# A helical minibinder against an Imm33-like domain

The surface in question, on an Imm33-like domain-containing protein from Flavobacteriales, was a set of β-strands and the loops around them. It mixed aromatic and aliphatic side chains with many aspartates and glutamates. The starting design was a helical minibinder of 91 residues.

Target sequence: MENQESGVLKRYIELQKLTCKKYNSDFTPIDEKFFIGISSNLELEPLNGLRHPKHGKMDGWYIWSGEWSDEDDFFKPLCLEHLIELKPEITKYLGLDIGFRFLTDKNGYEDVWFDENITELK

Starting binder sequence: MTRRQRRFRREAAFLRRELRGAAERAAAQIEENRDDPDEIRRLAEGFERTGGSLLAQFVEKVGTDALDAVRLSTDVFARVLAEVIEAARAQ

This is the structural model for those sequences.
């Protein structure tokens, strides 16, 4: 029977598990009830993501392009389904465990790493 | 210290940390692929684009009115690139 929590995620779960194996990460799926933070402009190069621990209604993923900002309103919440439609090319990274970061560009460059400095909320 | 000086130092420290990490990871990938010249080329080009983008963002963030800001960003990039070359033994 269809599992509502994983309906959108099913299309990308296999790719996410492969990415986790490639980079030696535990597979940590997103619960569709939680939100992902995105910057207002995702069209700059490179595209970045990092995953903090879950916080409130936020899963902990934050995705941006261009300049990082530590202002509280730099990121806006977006549901997983909308993010997959907006940026399908990065959904394969979204199963990476807390502490992982990625950087990718339009030419196929890919950099994925673990950053212990982001495994705790500040 | 002024607000502008604190921002410059914070952004420079951020730039240096990010470039160093990226360079070290690129060097490791190059070493893992030392028998694949096409992959080495792709990795080097990807790092150059990433580094160039970070430098451009740094300059835009701290402004273009300070010659020191431009020199710092180019010195950081040049130093990081030299470390990548040495680590990868790209000769």
């Amino acid at each position: 029977m269809e599992n509502q929590e994983s309906g959108v995620l099913k299309r990308y779960i296999e790719l996410q598990k492969l990415t986790c194996k490639k980079y030696n990460s535990d597979f940590t799926p997103i619960d569709e009830k939680f939100f992902i933070g995105i910057s207002s402009n995702l069209e700059l190069e490179p595209l970045n993501g990092l995953r903090h621990p879950k916080h409130g209604k936020m899963d902990g993923w934050y995705i941006w392009s261009g300049e990082w900002s530590d202002e509280d309103d730099f990121f806006k919440p977006l549901c997983l389904e909308h993010l997959i439609e907006l940026k399908p090319e990065i959904t394969k990274y979204l199963g990476l465990d807390i502490g992982f970061r990625f950087l990718t560009d339009k030419n196929g460059y890919e950099d994925v790493w673990f950053d212990e400095n982001i495994t705790e909320l500040k | 210290m002024t607000r502008r000086q604190r921002r410059f130092r914070r952004e420079a420290a951020f730039l240096r940390r990010e470039l160093r990490g990226a360079a070290e990871r690129a060097a490791a990938q190059i070493e893992e692929n030392r028998d694949d010249p096409d992959e080495i080329r792709r990795l080097a080009e990807g790092f150059e684009r990433t580094g160039g983008s970070l430098l451009a963002q740094f300059v835009e963030k701290v402004g273009t009115d300070a010659l020191d800001a431009v020199r710092l960003s180019t010195d950081v990039f040049a130093r990081v690139l030299a470390e990548v070359i040495e680590a990868a033994r790209a000769q």

All structures here were computed, and each effect on binding is a model's judgement of the interface, with nothing measured. Every mutant was made from, and compared with, the best design up to that point, called the baseline.

## The faces of helices 1 and 2

The first mutant combined Leu43→Tyr and Lys61→Glu, both in helix 2, and it underperformed the starting design in silico. One mutation enlarged a hydrophobic side chain and the other reversed a charge. Neither the starting binder nor the mutant could be placed reliably on the target, so there were no trustworthy contacts to explain the difference.

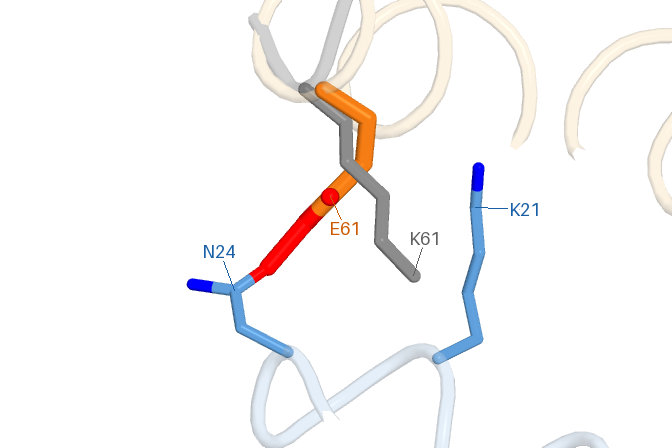
Lys61→Glu with the old binder laid onto the new pose, showing the old side chain in gray, the new one in orange, and target Lys21 and Asn24 in blue. Each close-up shows one of several predicted models, with close polar atoms joined by dashes; the description keeps to bonds found in a majority of the models.

With Glu18→Lys and Ala26→Glu, in helix 1, predicted affinity fell. The pair rearranged charge along the helix, but the binding mode remained uncertain and the loss could not be assigned to either mutation. The starting design stayed the baseline.

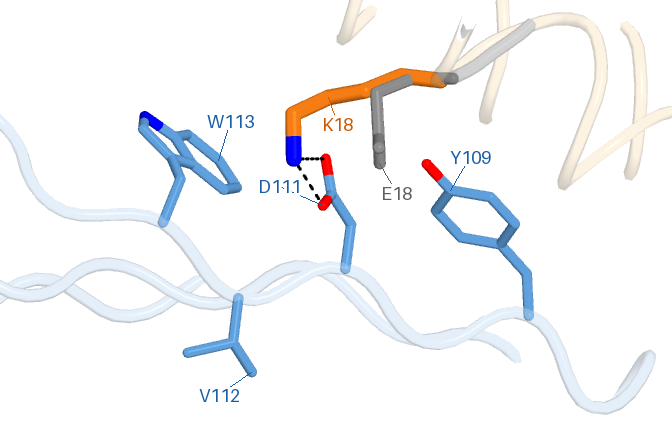
Glu18→Lys with target Tyr109, Asp111, Val112 and Trp113, the old binder overlaid on the new pose.

Arg9→Tyr in helix 1, together with Thr50→Val in helix 2, gave a far better predicted binder, and one with a defined position on the target. Binder Tyr9 lay against target Leu50, His52, Trp68 and Ile118 and hydrogen-bonded to His52. Binder Val50 settled among target Pro46, Leu103, Asp105 and Tyr109. Valine has nearly the shape of threonine, with a methyl replacing the hydroxyl, so it probably suited this largely nonpolar patch by sparing the cost of burying a polar group. The two contributions could not be separated here, and both mutations entered the baseline.

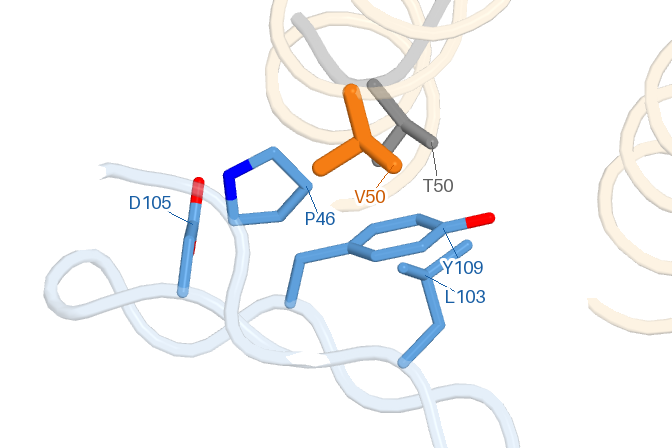
Thr50→Val with target Pro46, Leu103, Asp105 and Tyr109.

The next mutant carried Arg16→Ile in helix 1 and Arg79→Glu in helix 3, and the modelled interface improved greatly. Neither position had a lasting contact with the target, before or after, yet the binder shifted. Its Met1 left target Tyr62 and Trp68, its Arg7 came to rest on target Asp70 and Glu71, and its Glu11 approached the like-charged target Glu67. The effect seems to have been indirect, perhaps through the bundle's packing or charge distribution. Both mutations were carried forward.

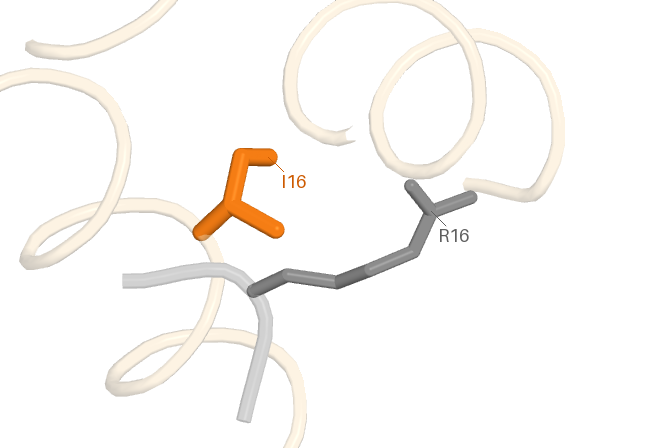
Arg16→Ile, with no target residue near enough to be drawn.

## Along the helices and around the rim

Glu11→Gly and Ala22→Gly, both in helix 1, made predicted affinity fall sharply. Binder Glu11 had lain along the target loop at Trp68, Ser69 and Asp70, hydrogen-bonding to Ser69 and the Asp70 backbone, and glycine kept none of this. Binder Ala22 had only grazed target Leu103, Tyr109 and Asp111. The binder also moved, its Arg7 leaving target Asp70 and Glu71 and its Phe14 leaving target Trp64, while its Met1 returned to target Tyr62. The lost loop contacts were a plausible cause, though two glycines may also have loosened the helix.

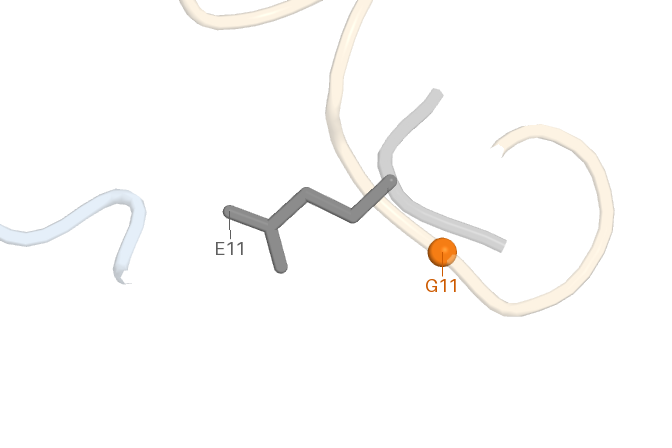
Glu11→Gly, with the old binder laid onto the new pose and no target residue close enough to show.

Ala27→Arg, farther along helix 1, left predicted affinity essentially unchanged. Neither side chain engaged the target, and simply adding positive charge here brought no evident benefit against this acidic surface. The baseline kept its alanine.

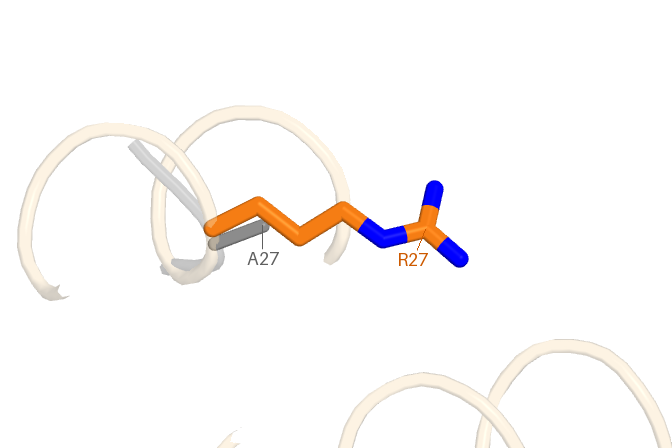
Ala27→Arg, with no target residue within drawing range.

A mutant with Arg25→Lys in helix 1 and Arg49→Tyr in helix 2 underperformed badly in silico and no longer had a reliable placement. In the baseline, binder Arg25 had formed a salt bridge with target Asp111 and leaned on Trp113, while binder Arg49 had paired with target Asp105 and touched Asn107. Lysine retains the charge but lacks arginine's flat guanidinium, which suits both carboxylates and aromatic rings, and tyrosine gives up the charge altogether. Either change, or both, could have been responsible.

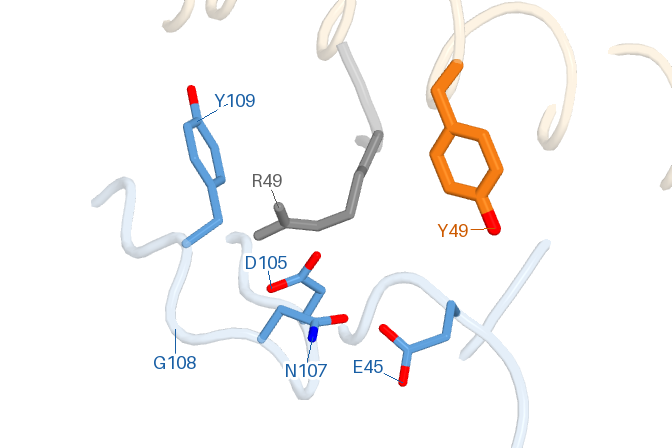
Arg49→Tyr, with the mutant laid onto the earlier pose beside target Glu45, Asp105, Asn107, Gly108 and Tyr109.

Ala66→Val, in the binder loop leading into helix 3, performed about as well as the baseline in silico. The position made no persistent target contact with either residue, so the added bulk apparently had nothing to engage. It was not kept.

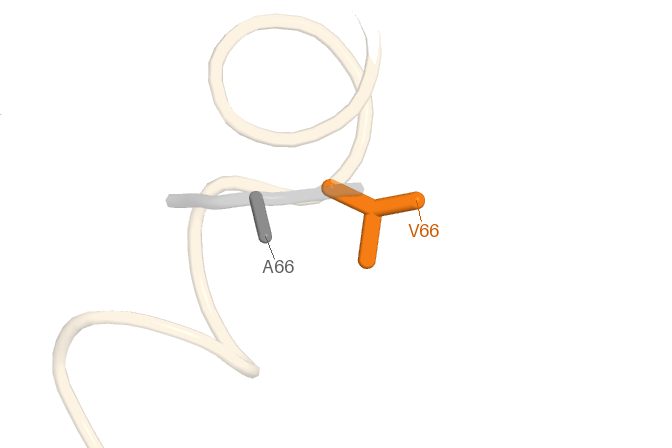
Ala66→Val, with the old binder overlaid on the new pose and no target residue near enough to appear.

After Glu32→Ala in helix 1, the modelled interface was no better and no worse. Neither residue held any steady contact with the target, and removing a negative charge at this position seemed immaterial. The baseline stayed as it was.

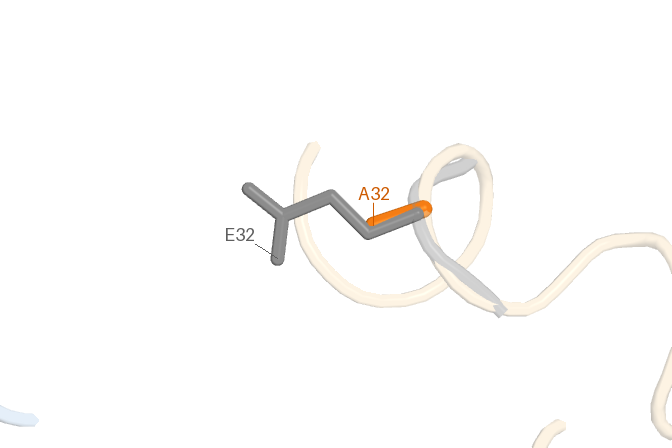
Glu32→Ala, with no target residue close enough to be included.

## The tryptophans, the acidic loop and the Tyr109 patch

Pairing Phe14→Ile in helix 1 with Arg49→Leu in helix 2 produced a far poorer predicted binder, whose position on the target became uncertain. Binder Phe14 had rested against target Trp64 and Trp68, and the shorter, branched isoleucine may have been unable to replace its ring. Leucine, for its part, could not supply the salt bridge from binder Arg49 to target Asp105. As before, Arg49 changed alongside another interface residue, so its own share of the loss remained unknown.

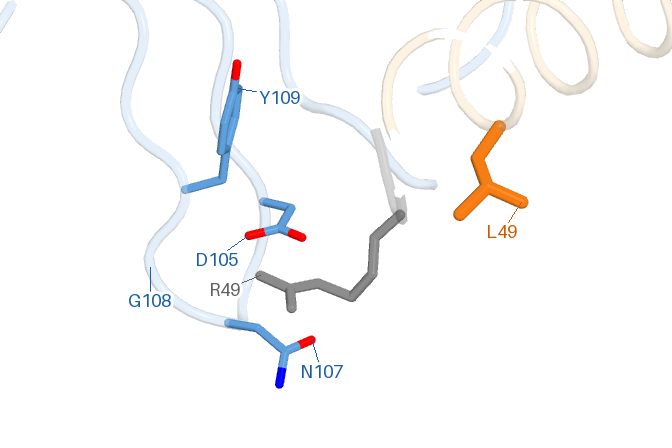
Arg49→Leu, with the mutant superposed on the earlier pose near target Asp105, Asn107, Gly108 and Tyr109.

With the single mutation Glu11→Arg in helix 1, the modelled interface deteriorated severely. On charge alone one might have expected a gain, since binder Glu11 sat near target Glu67, and the arginine did form a salt bridge with target Asp70. But the hydrogen bonds to target Ser69 and the Asp70 backbone disappeared, along with the packing on Trp68. Binder Phe14 also lost target Trp64, and binder Arg7 lost target Glu71. A carboxylate can accept hydrogen bonds from a hydroxyl or backbone amide, whereas arginine's side chain is a donor, and that local fit appears to have outweighed the loop's overall charge.

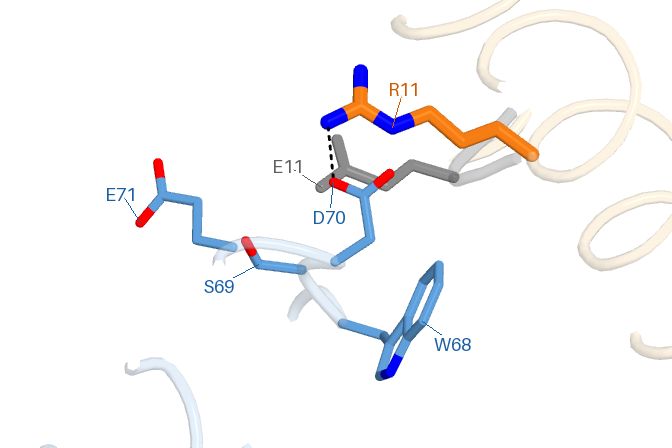
Glu11→Arg with target Trp68, Ser69, Asp70 and Glu71.

Val50→Ala in helix 2 lowered predicted affinity. Where valine had reached target Pro46, Leu103, Asp105 and Tyr109, alanine met only Tyr109. Removing the two methyl groups most likely left this patch underfilled.

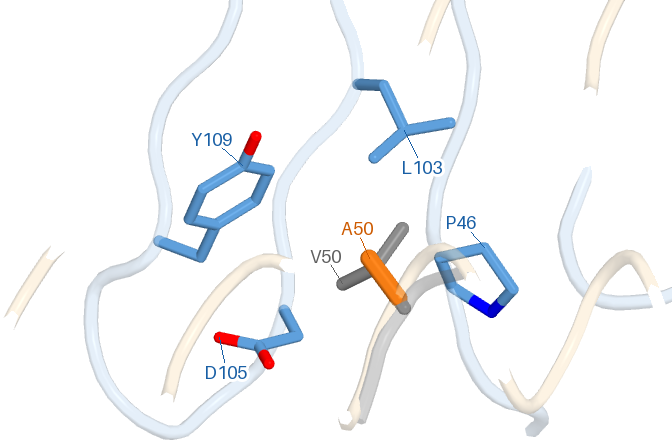
Val50→Ala beside target Pro46, Leu103, Asp105 and Tyr109.

Val50→Ser, at the same position, underperformed the baseline in silico by a wide margin. Serine still touched target Leu103 and Tyr109, so lost packing alone would not explain why it cost more than alanine. More probably, a hydroxyl was poorly accommodated against nonpolar neighbors. That reading also fitted the earlier gain when threonine gave way to valine, although that mutation had not come alone.

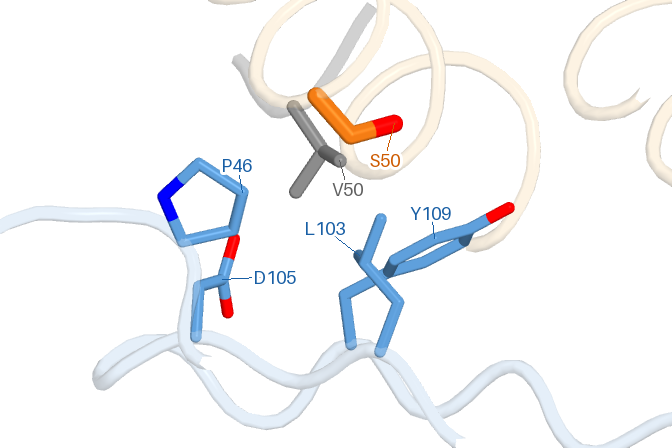
Val50→Ser with Pro46, Leu103, Asp105 and Tyr109 of the target.

Arg3→Ala and Arg10→Ile, near the start of helix 1, together made little difference to predicted affinity. Binder Arg3 had merely brushed target Asp72, and alanine lost that touch. Binder Arg10 had formed a salt bridge with target Asp70, which isoleucine exchanged for packing against Trp68 and Asp70. Either the salt bridge contributed little or the new packing made up for it. Neither mutation was adopted.

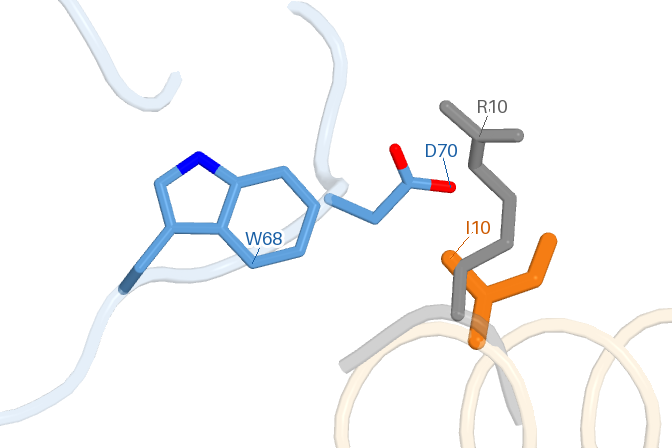
Arg10→Ile with target Trp68 and Asp70.

Glu18→Ile, in the middle of helix 1, gave a poorer predicted binder. The glutamate had paired with target Arg101, a positive charge on an otherwise acidic surface. Isoleucine made only glancing contact with target Asn48, Trp64, Arg101 and Leu103, and binder Leu15 came away from target Glu67. Here the hydrophobic replacement seemed to gain too little packing to repay the lost salt bridge.

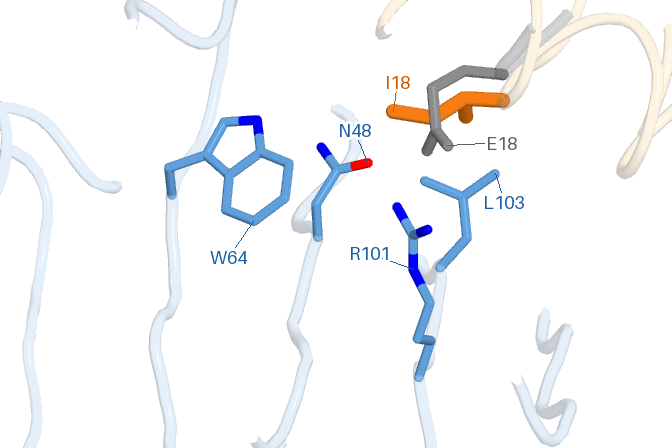
Glu18→Ile with target Asn48, Trp64, Arg101 and Leu103.

When Phe14→Leu in helix 1 was combined with Phe47→Leu in helix 2, predicted affinity fell steeply. Binder position 47 only skimmed target Tyr109 with either residue, but binder Leu14 lost both target Trp64 and Trp68. Nearby, binder Glu11 stopped packing against target Trp68 and Ser69, and binder Arg7 against target Asp70. These changes pointed toward position 14, although an effect of Leu47 on the binder's own packing could not be excluded.

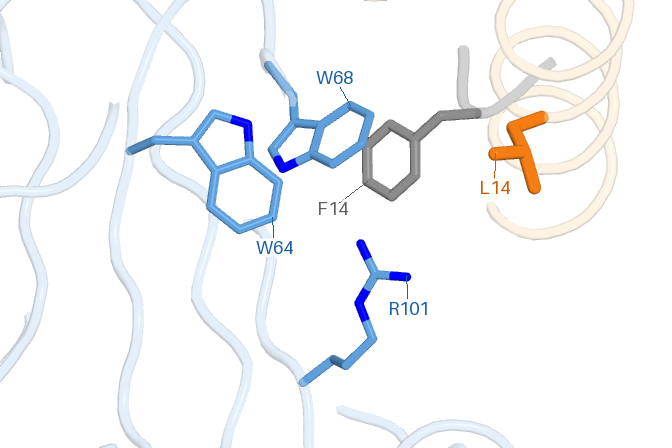
Phe14→Leu with target Trp64, Trp68 and Arg101.

The mutant with Phe14→Tyr and Ala22→Ser, both in helix 1, underperformed in silico. Binder Tyr14 stayed against target Trp68 and gained a hydrogen bond to Arg101, but lost Trp64. Binder Ser22 remained marginal to the interface, and a new hydrogen bond from binder Arg49 to target Asn107 did not rescue the design. The loss was milder than in the mutants with an aliphatic residue at position 14, which suggested that the ring mattered and that its hydroxyl drew it out of place. Each of those comparisons, however, included a second mutation.

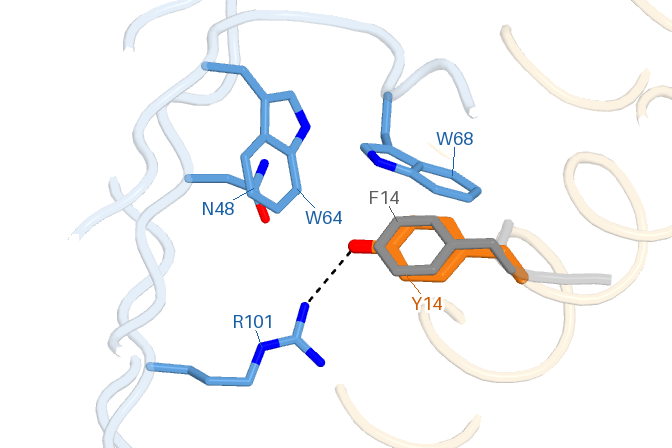
Phe14→Tyr with target Asn48, Trp64, Trp68 and Arg101.

Glu11→Leu in helix 1 and Lys61→Leu in helix 2 caused a large deterioration of the modelled interface. Binder Leu11 still lay against target Trp68 and Asp70 but could not make the glutamate's hydrogen bonds, and binder Leu61 gave up a salt bridge with target Glu67. Binder Arg7 gained a salt bridge with target Asp70, yet binder Phe14 again parted from target Trp64. That separation had now accompanied glycine, arginine and leucine at position 11, suggesting that Glu11 helped hold helix 1 in register.

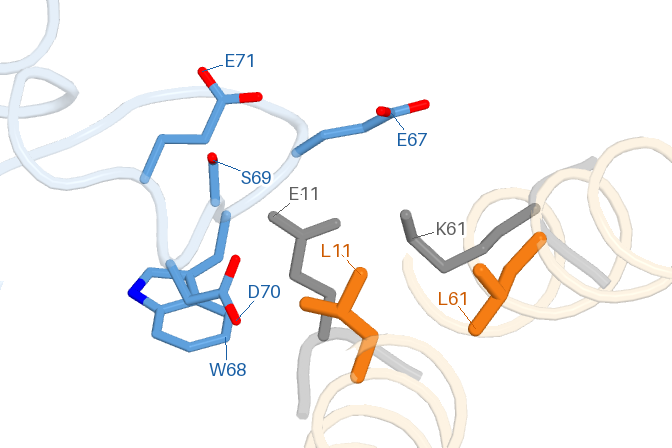
Glu11→Leu and Lys61→Leu with the target loop from Glu67 to Glu71.

## Helix 2 and the turn into helix 3

Leu67→Pro, at the start of the binder's helix 3, outperformed the baseline in silico and was kept. Neither residue made a steady contact with the target, but the neighboring helix 2 gained several. Binder Arg42 and Ser53 hydrogen-bonded to the backbone of target Gly108 and Glu45, respectively, and binder Leu54 met target Pro46. Meanwhile, target Glu67 lost its packing with binder Leu15 and Gln57 and was no longer close to the like charge of binder Glu11. Proline is often well tolerated in the first turn of a helix, and it may have stiffened this junction and subtly reseated the bundle.

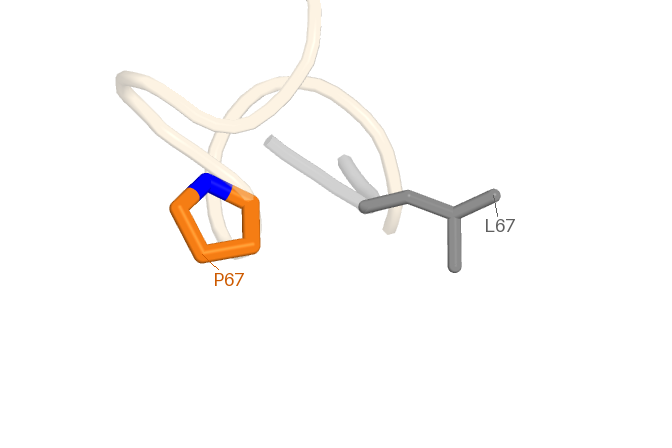
Leu67→Pro, with the old binder laid onto the new pose and no target residue close enough to draw.

## The whole interface

That mutant was the best design overall and a far better predicted binder than the starting sequence. It carried Arg9→Tyr, Arg16→Ile, Thr50→Val, Leu67→Pro and Arg79→Glu, and its interface was modelled with confidence. Of the five new residues, only Val50 was among the final contacts, which did not include those first seen for binder Tyr9.

Final binder sequence: MTRRQRRFYREAAFLIRELRGAAERAAAQIEENRDDPDEIRRLAEGFERVGGSLLAQFVEKVGTDAPDAVRLSTDVFAEVLAEVIEAARAQ

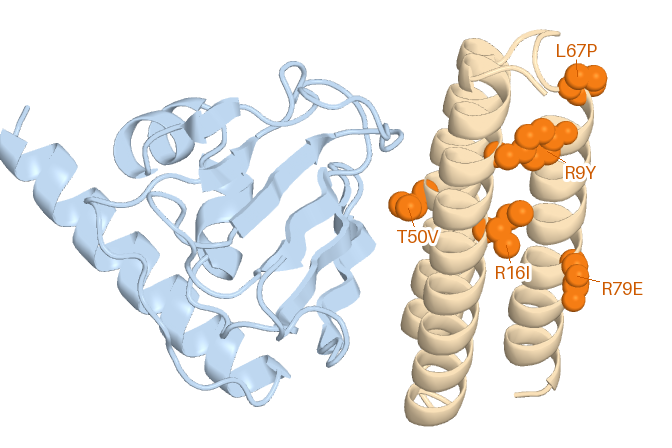
The whole final complex, with the target in pale blue, the binder in pale orange and the side chains that differ from the start as orange spheres.

The predictions favored a binder that laid two helices across two hydrophobic patches. At binder position 50 they preferred valine, nonpolar and large enough to span target Pro46, Leu103 and Tyr109. At binder position 14 they appeared to prefer phenylalanine, whose ring met both target Trp64 and Trp68, though that position was never mutated alone.

Around these patches, the predictions favored well-placed polar groups: a glutamate at binder position 11 to hydrogen-bond with target Ser69 and the Asp70 backbone, and another at position 18 to pair with target Arg101. Binder Arg25 and Arg49, facing target Asp111 and Asp105, also looked worth preserving, on the weaker evidence of double mutants. Helix 2 completed the interface, with binder Arg42, Ser53, Gln57 and Lys61 hydrogen-bonding to the target's backbone and binder Leu54 and Phe58 adding packing.

The changes to avoid, by these predictions, were a smaller or polar side chain at binder position 50, loss of the ring at 14, and replacement of the glutamates at 11 and 18, even where the target's acidity seemed to invite a positive charge. Mutations away from the interface were often neutral, but two of the three gains in predicted affinity came from such positions, so the scaffold behind the contacts also deserved attention.